Designing a nanobody against a DUF167 protein

The target is a DUF167 domain-containing protein from unclassified Candidatus Aminicenantes, and the sequence used here may be a single domain of it.

Target: MARMLAVKAQPRSKSPGVEELGPDRFRVRVRAAPEKGKANAEIAERLAAHLGVSPSRLSLVRGAASSRKLFRLET

The site lies mainly on strands, taking in target residues Met4 and Ala6, the stretch from Glu19 to Arg27 with its short loop, and Arg62, Arg68, Lys69 and Leu70. The binder is a 122-residue nanobody, numbered sequentially along its chain, with binding loops CDR1, CDR2 and CDR3.

Starting design: QVQLQESGGGSVQPGGSLTLSCAASGYTDSIWVMGWFRQAPGKENEGVAAIWVEWGVTTYADSVKGRFTISRDNAKDTVYLRMNSLKPEDTAIYYCASRFVVRSTDRDGTYWGQGTQVTVSS

Structure prediction before any mutation:
Amino acid sequence: MARMLAVKAQPRSKSPGVEELGPDRFRVRVRAAPEKGKANAEIAERLAAHLGVSPSRLSLVRGAASSRKLFRLET
Amino acid sequence: QVQLQESGGGSVQPGGSLTLSCAASGYTDSIWVMGWFRQAPGKENEGVAAIWVEWGVTTYADSVKGRFTISRDNAKDTVYLRMNSLKPEDTAIYYCASRFVVRSTDRDGTYWGQGTQVTVSS
């Protein structure tokens, strides 16, 4: 099955990081502001680093303009 | 608490079809994923299909893609697994599962159904 990753995003954080909330469910704090996709790009980078994969393996499937996001992890 | 009740299992010939149902009851507001798992004799439990409730996104195991379809009736908190072109390899106990979030603690939980037998043989 394709692996889906749920994210609660926190932009404009002075304490960036990734917290596991449950299996494949994460809180991701980022420095970037939410505008122009900057937060979404940093979220993908930090989540990929946390998982030990390239950012190119993550696709934002839903929630581009929402704090509640769903990513697909490509094989 | 959440309760899951499966139905629709049975015996069919190869190439046949079945539709499984899973009705959720209780505190269903916090369910965010519902899905189906299966376990054949001597094998590990494997994911078959899932639906992410908030977004309506579906995923499938490669072995069932194009043959199985998961869907959800939000009004009844019920998910369905329509199984077409069934093969002997699909013989297993099928379990419904739901993942939920406890709002006050933001922790995950999982509820499992009792399972329903699907047998595909000539």
């Amino acid at each position: 099955m394709a692996r889906m990753l749920a994210v609660k995003a926190q932009p404009r954080s002075k304490s960036p990081g990734v917290e596991e909330l449950g299996p494949d469910r994460f809180r991701v704090r980022v420095r970037a502001a939410p505008e122009k996709g900057k937060a979404n790009a940093e979220i993908a980078e930090r989540l990929a680093a946390h998982l030990g994969v390239s950012p190119s393996r993550l696709s934002l499937v839903r929630g581009a303009a929402s704090s509640r996001k769903l990513f697909r992890l490509e094989t | 608490q959440v309760q899951l009740q499966e139905s629709g299992g049975g015996s069919v010939q190869p190439g046949g079809s079945l539709t499984l149902s899973c009705a959720a009851s209780g505190y269903t507001d916090s369910i965010w994923v519902m899905g189906w798992f299966r376990q054949a004799p001597g094998k590990e439990n494997e994911g078959v299909a899932a639906i992410w409730v908030e977004w309506g996104v579906t995923t499938y195991a490669d072995s069932v893609k194009g043959r199985f379809t998961i869907s959800r009736d939000n009004a009844k908190d019920t998910v369905y697994l329509r199984m077409n072109s069934l093969k002997p390899e699909d013989t297993a106990i099928y379990y419904c599962a739901s993942r939920f979030v406890v709002r006050s603690t933001d922790r995950d939980g999982t509820y499992w159904g009792q399972g329903t037998q699907v047998t595909v043989s000539s």

Every structure and effect described here comes from computation, with nothing measured. Each design is compared with the template, the best design so far, which stays in place until another improves on it.

Binder Arg99, in CDR3, only grazes target Pro23. Does Arg99Tyr leave the target more firmly bound? No, predicted binding is far weaker. The model finds no reliable pose, so the arginine may matter more than its light contact suggests.

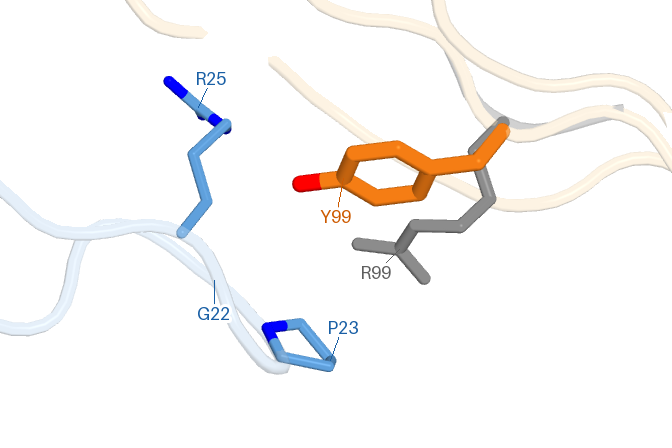
Arg99Tyr overlaid on the template's pose near target Gly22, Pro23 and Arg25, with the old side chain gray, the new one orange and target residues blue. These views use one predicted model apiece and draw its polar contacts as dashes; the text follows the consensus of the predictions, so the two can differ.

Binder Ala50, in CDR2, just brushes target Met1. Should Ala50Thr together with Arg99Glu, beside target Pro23, be avoided? Yes, predicted binding drops steeply, and the placement becomes uncertain. Reversing the charge near target Asp24 is a plausible cause, but the two mutations cannot be separated.

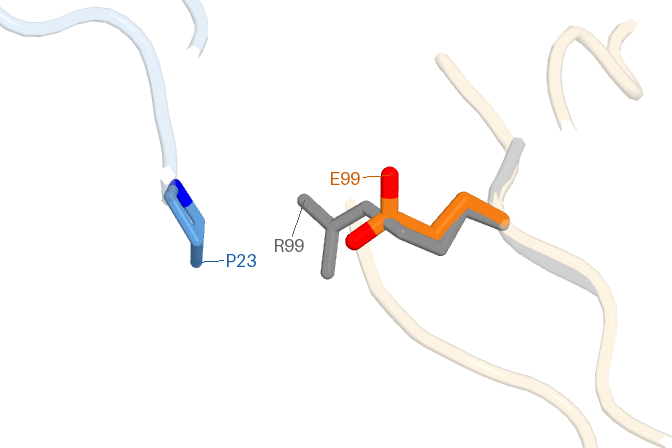
Arg99Glu overlaid on the template's pose by target Pro23.

In CDR2, binder Glu54 forms a salt bridge with target Arg68, and Val57 rests against target Arg62 and Leu70. What do Glu54Asp and Val57Ile together do to engagement? They probably weaken it greatly, leaving no dependable pose. Both look conservative, yet the shorter aspartate might fall short of Arg68, or the larger isoleucine might crowd its neighbors.

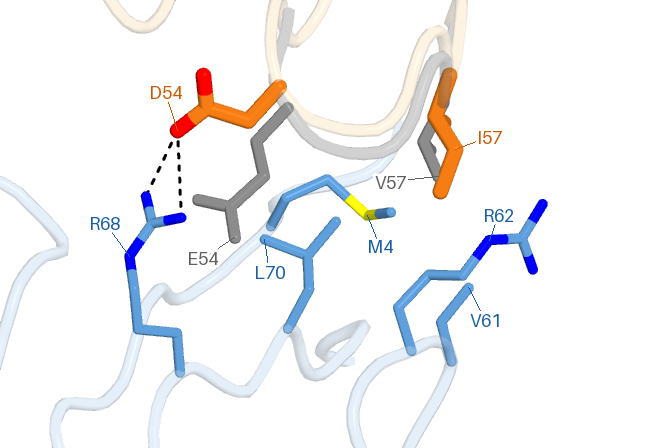
Glu54Asp and Val57Ile near target Met4, Val61, Arg62, Arg68 and Leu70.

Does Arg99Met, which puts a flexible, uncharged chain at the binder's light contact with target Pro23, give a firmer hold? No, the modelled hold is much looser and the pose unresolved. Tyrosine, glutamate and methionine all lack arginine's positively charged, hydrogen-bonding tip, which suggests that the tip is what counts.

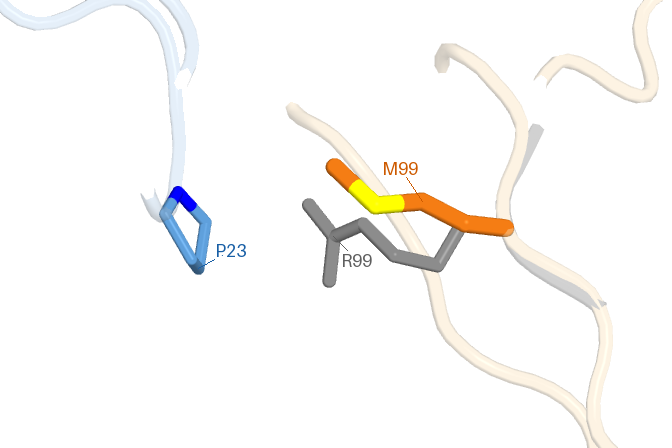
Arg99Met overlaid on the template's pose by target Pro23.

Binder Thr59, in CDR2, lies against target Met4, while Asp106, in CDR3, skims target Leu21 and Arg25. Is it best to avoid combining Thr59Tyr and Asp106Trp? Yes, computed binding falls sharply, with no trustworthy pose. Both add bulky rings and one removes a charge, so either could be responsible.

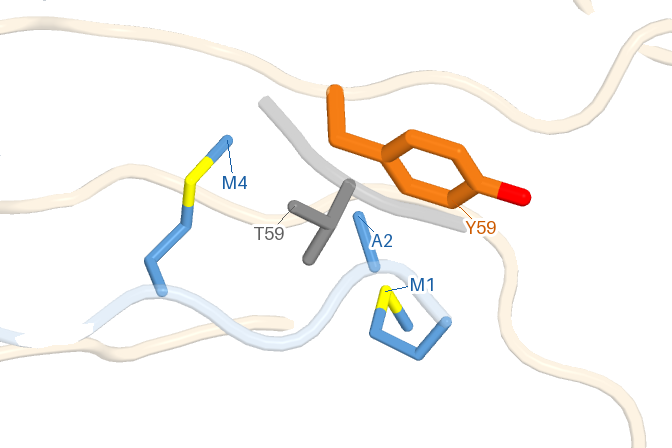
Thr59Tyr near target Met1, Ala2 and Met4.

What follows from Thr59Tyr alone, at that same contact with target Met4? Engagement is probably far weaker, and again the binder is not reliably placed. This mutation is enough to do the damage, perhaps because a ring cannot fit where the small threonine sits.

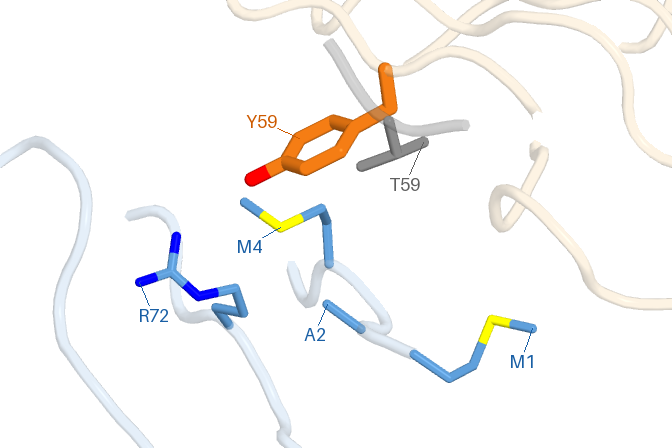
Thr59Tyr near target Met1, Ala2, Met4 and Arg72.

Binder Val53, in CDR2, has no lasting contact with the target. Can Val53Leu tighten the complex? Yes, predicted binding is firmer, and this design becomes the template. Leu53 makes no steady contact either, but CDR3 gains some: Arg99 hydrogen-bonds to the backbone of target Pro23, and Arg107 forms a salt bridge with target Glu19 and a hydrogen bond to the Glu20 backbone. The effect seems indirect, possibly through the way the loops settle.

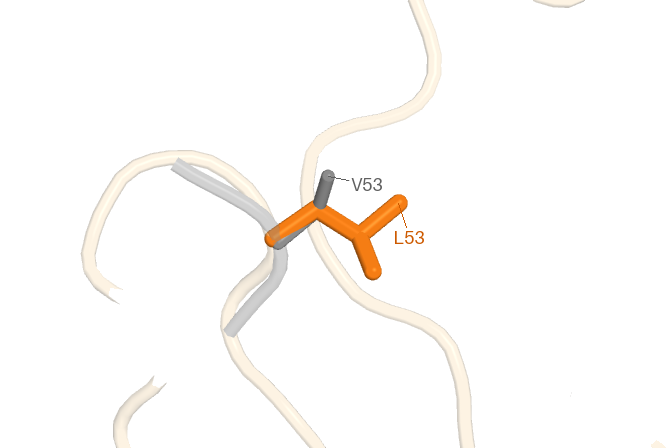
Val53Leu, with no target residue close enough to draw.

Besides those bonds to target Glu19 and Glu20, binder Arg107 leans on target Leu21. Should Arg107Val be avoided? Yes, predicted binding drops. Valine keeps no steady contact, and the binder also loses the Arg99 bond to Pro23, a backbone bond from Asp108 to Leu21, and the packing of Trp32 on target Ala6. The long, charged arginine appears to anchor its surroundings.

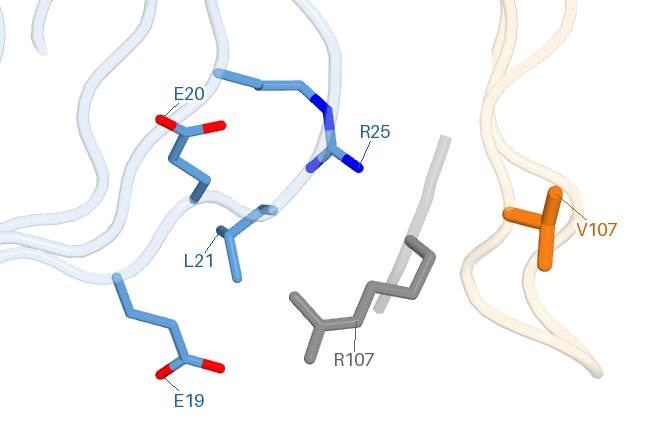
Arg107Val near target Glu19, Glu20, Leu21 and Arg25.

Binder Trp32, in CDR1, covers target Ala6 and Arg25. How does Trp32Ile affect engagement? It probably weakens it severely, and no convincing pose emerges. A branched side chain may be a poor substitute for a flat ring against an arginine.

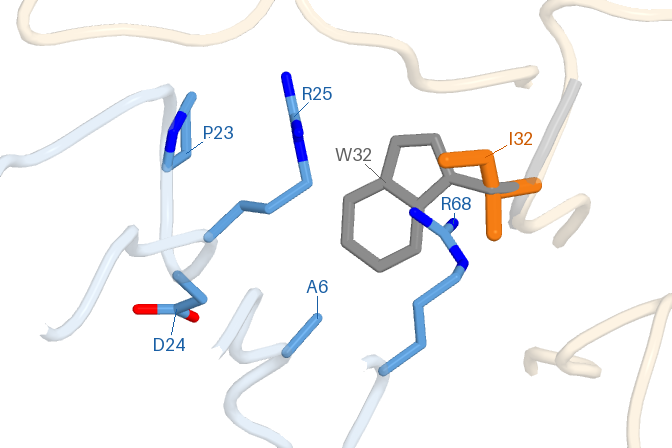
Trp32Ile overlaid on the template's pose near target Ala6, Pro23, Asp24, Arg25 and Arg68.

Binder Trp55, in CDR2, nestles against target Arg62, Arg68, Lys69 and Leu70. Is the target held more firmly with Trp55Tyr? No, far less firmly in the prediction, which gives no settled pose. Tryptophan's broad double ring suits these long basic side chains and the leucine, and tyrosine probably covers too little of them.

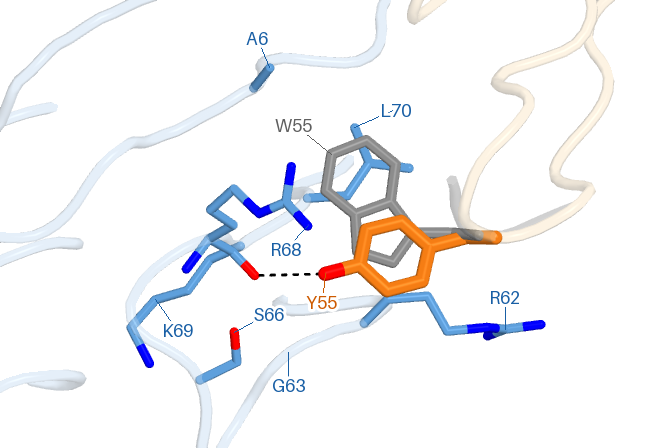
Trp55Tyr near target Ala6, Arg62, Arg68, Lys69 and Leu70.

Should Trp32Tyr, the same swap at the binder's contact with target Ala6 and Arg25, be avoided? Not necessarily, since predicted binding is about the same, and the template keeps its tryptophan. Tyr32 gives up Ala6 but still lies on Arg25. Taken with the isoleucine result, this suggests that an aromatic face on Arg25 is the main requirement.

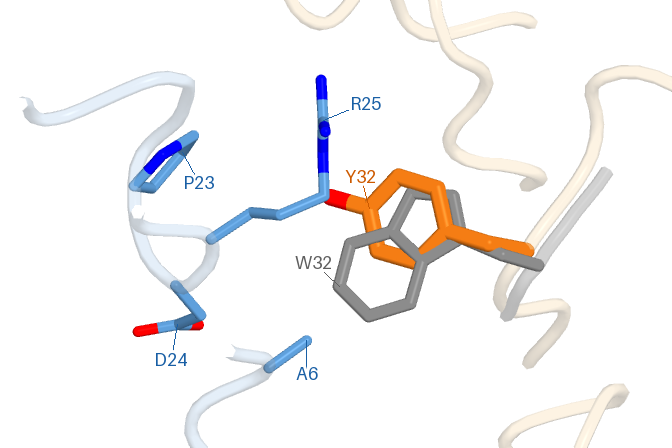
Trp32Tyr near target Ala6, Pro23, Asp24 and Arg25.

What happens when Glu54Met replaces the binder's salt-bridge partner for target Arg68? Engagement is probably much weaker, with the pose in doubt. Methionine has similar reach but no charge, so packing alone seems insufficient here.

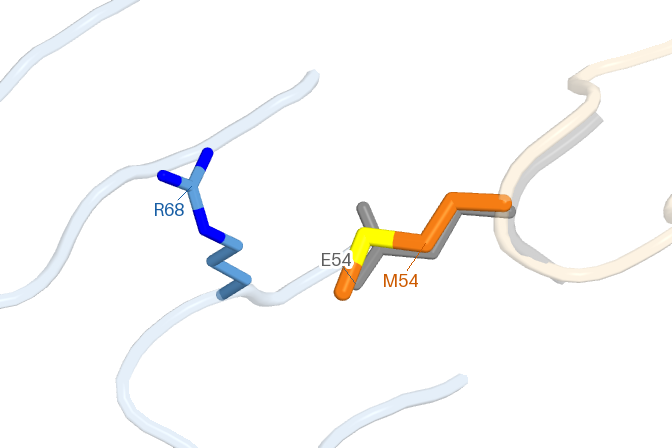
Glu54Met beside target Arg68.

Do Trp32Tyr and Trp55Tyr together, changing the binder's rings on target Arg25 and on the patch around Arg68, secure the target better? No, predicted binding is far weaker and no clear pose forms. Since Trp32Tyr alone is neutral and Trp55Tyr alone is very costly, position 55 is the likely cause.

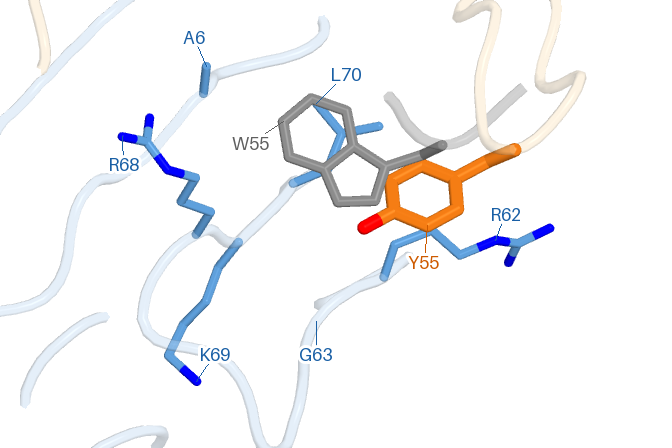
Trp55Tyr near target Ala6, Arg62, Arg68, Lys69 and Leu70.

Binder Glu54 pairs with target Arg68, and binder Arg107 with target Glu19. Should Glu54Leu with Arg107Lys be avoided? Yes, computed binding drops heavily, without a credible pose. Leucine, like methionine, removes the charge at 54, which could explain the loss. Lysine keeps the charge at 107, but its own effect is unknown.

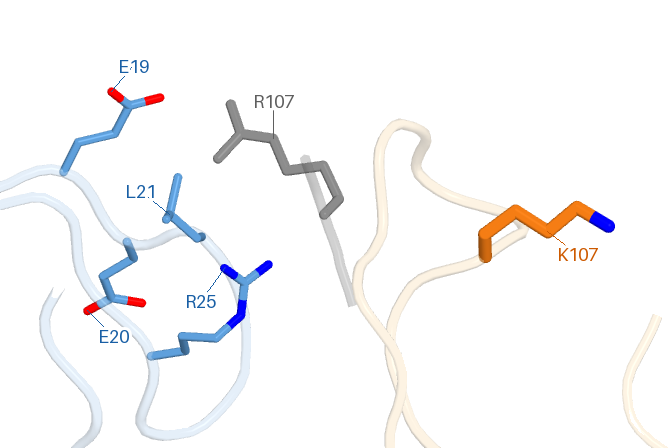
Arg107Lys overlaid on the template's pose near target Glu19, Glu20, Leu21 and Arg25.

Binder Trp52, in CDR2, sits on target Met4 and Leu70. What does Trp52Tyr mean for engagement? It probably strengthens it, and this design, still carrying Leu53, becomes the template. Tyr52 keeps both hydrophobic contacts, while binder Trp55 gains a hydrogen bond to the backbone of target Arg68. The smaller ring may let the loop seat more closely.

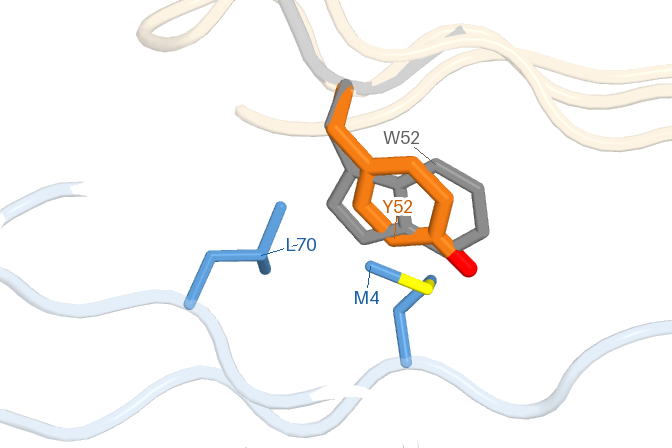
Trp52Tyr against target Met4 and Leu70.

Binder Asp29, in CDR1, makes no steady target contact. Does Asp29Ser firm up binding? No, the predicted hold is about equally firm, so the mutation is not kept. Serine also stays clear of the target, consistent with a position outside the interface.

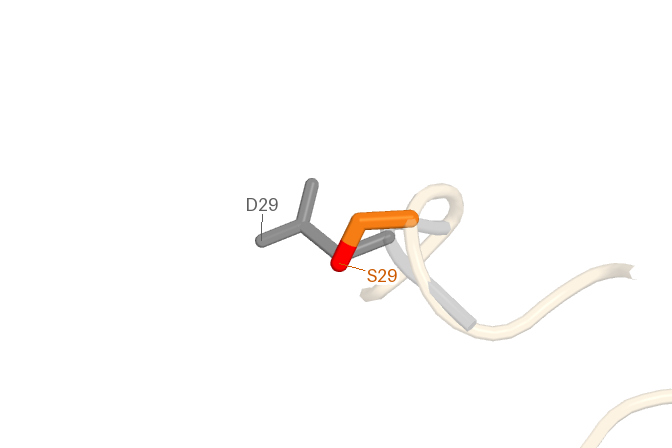
Asp29Ser, with no target residue close enough to draw.

In the current template, binder Asp106 forms salt bridges with target Lys8, Arg25 and Arg27, and its backbone hydrogen-bonds to Arg25. Should Asp106Tyr be avoided? Yes, predicted binding drops. Tyr106 has no lasting contact, binder Trp32 and Val101 pick up contacts with the target's Pro23–Asp24 loop, and Arg107 and Asp108 lose their bonds to the target backbone. Removing an acid from this basic patch apparently shifts CDR3.

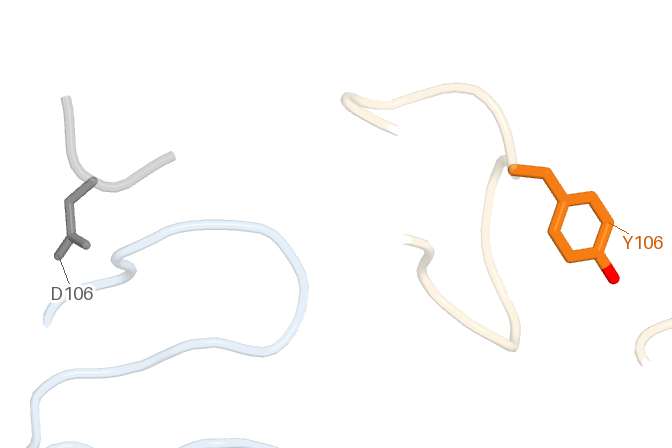
Asp106Tyr, with the old binder overlaid on the new pose and no target residue close enough to draw.

Binder Phe100 and Ser104 lie in CDR3, neither in steady contact with the target. What do Phe100Ser and Ser104Gly together do to engagement? They probably strengthen it, and both are kept. Neither new residue makes a steady contact. Binder Trp55 gains packing on target Ala6, while Val101 leaves target Arg25 and Asp106 loses its salt bridge to it. These contacts do not readily explain the gain, and neither mutation can be credited alone.

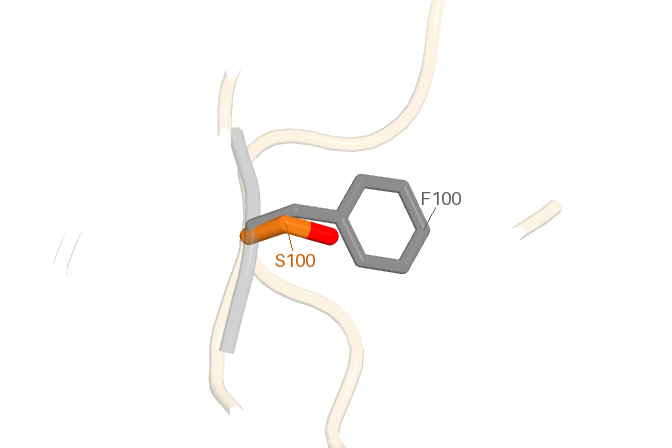
Phe100Ser, with no target residue close enough to draw.

This design is the best overall, carrying Trp52Tyr, Val53Leu, Phe100Ser and Ser104Gly. Its predicted binding is far better than the starting design's, and its interface is modelled with confidence.

Final design: QVQLQESGGGSVQPGGSLTLSCAASGYTDSIWVMGWFRQAPGKENEGVAAIYLEWGVTTYADSVKGRFTISRDNAKDTVYLRMNSLKPEDTAIYYCASRSVVRGTDRDGTYWGQGTQVTVSS

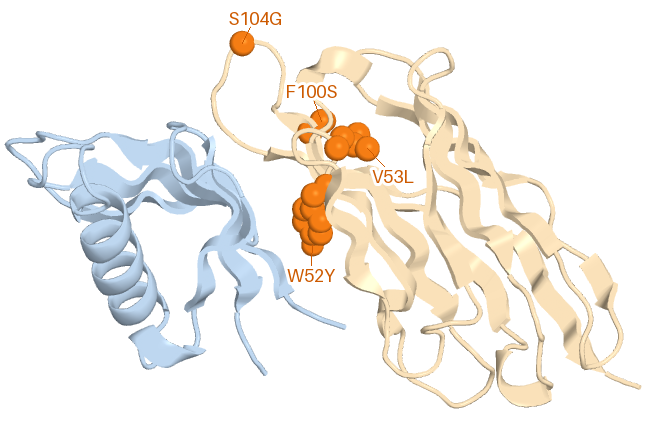
The whole final complex, with the target pale blue, the binder pale orange and side chains that differ from the start as orange spheres.

The predictions favor a binder that combines aromatic packing with matched charges. In CDR2, that means tryptophan at 55 against target Arg62, Arg68, Lys69 and Leu70, glutamate at 54 for Arg68, and tyrosine at 52 on Met4 and Leu70, with compact Val57 and Thr59 alongside. In CDR1, position 32 needs an aromatic ring on target Arg25, either tryptophan or tyrosine.

In CDR3, the favored pattern is Arg99 for target Pro23 and Asp24, Arg107 for Glu19 and the Glu20 backbone, and Asp106 for Arg27. Asp108, never varied, pairs with target Arg25 and the Leu21 backbone. The predictions argue against removing the charges at 54, 99, 106 or 107, shrinking the ring at 55, or putting a bulky ring at 59. They also favor exploring loop positions just off the interface, where leucine at 53, and serine at 100 together with glycine at 104, help without steadily touching the target.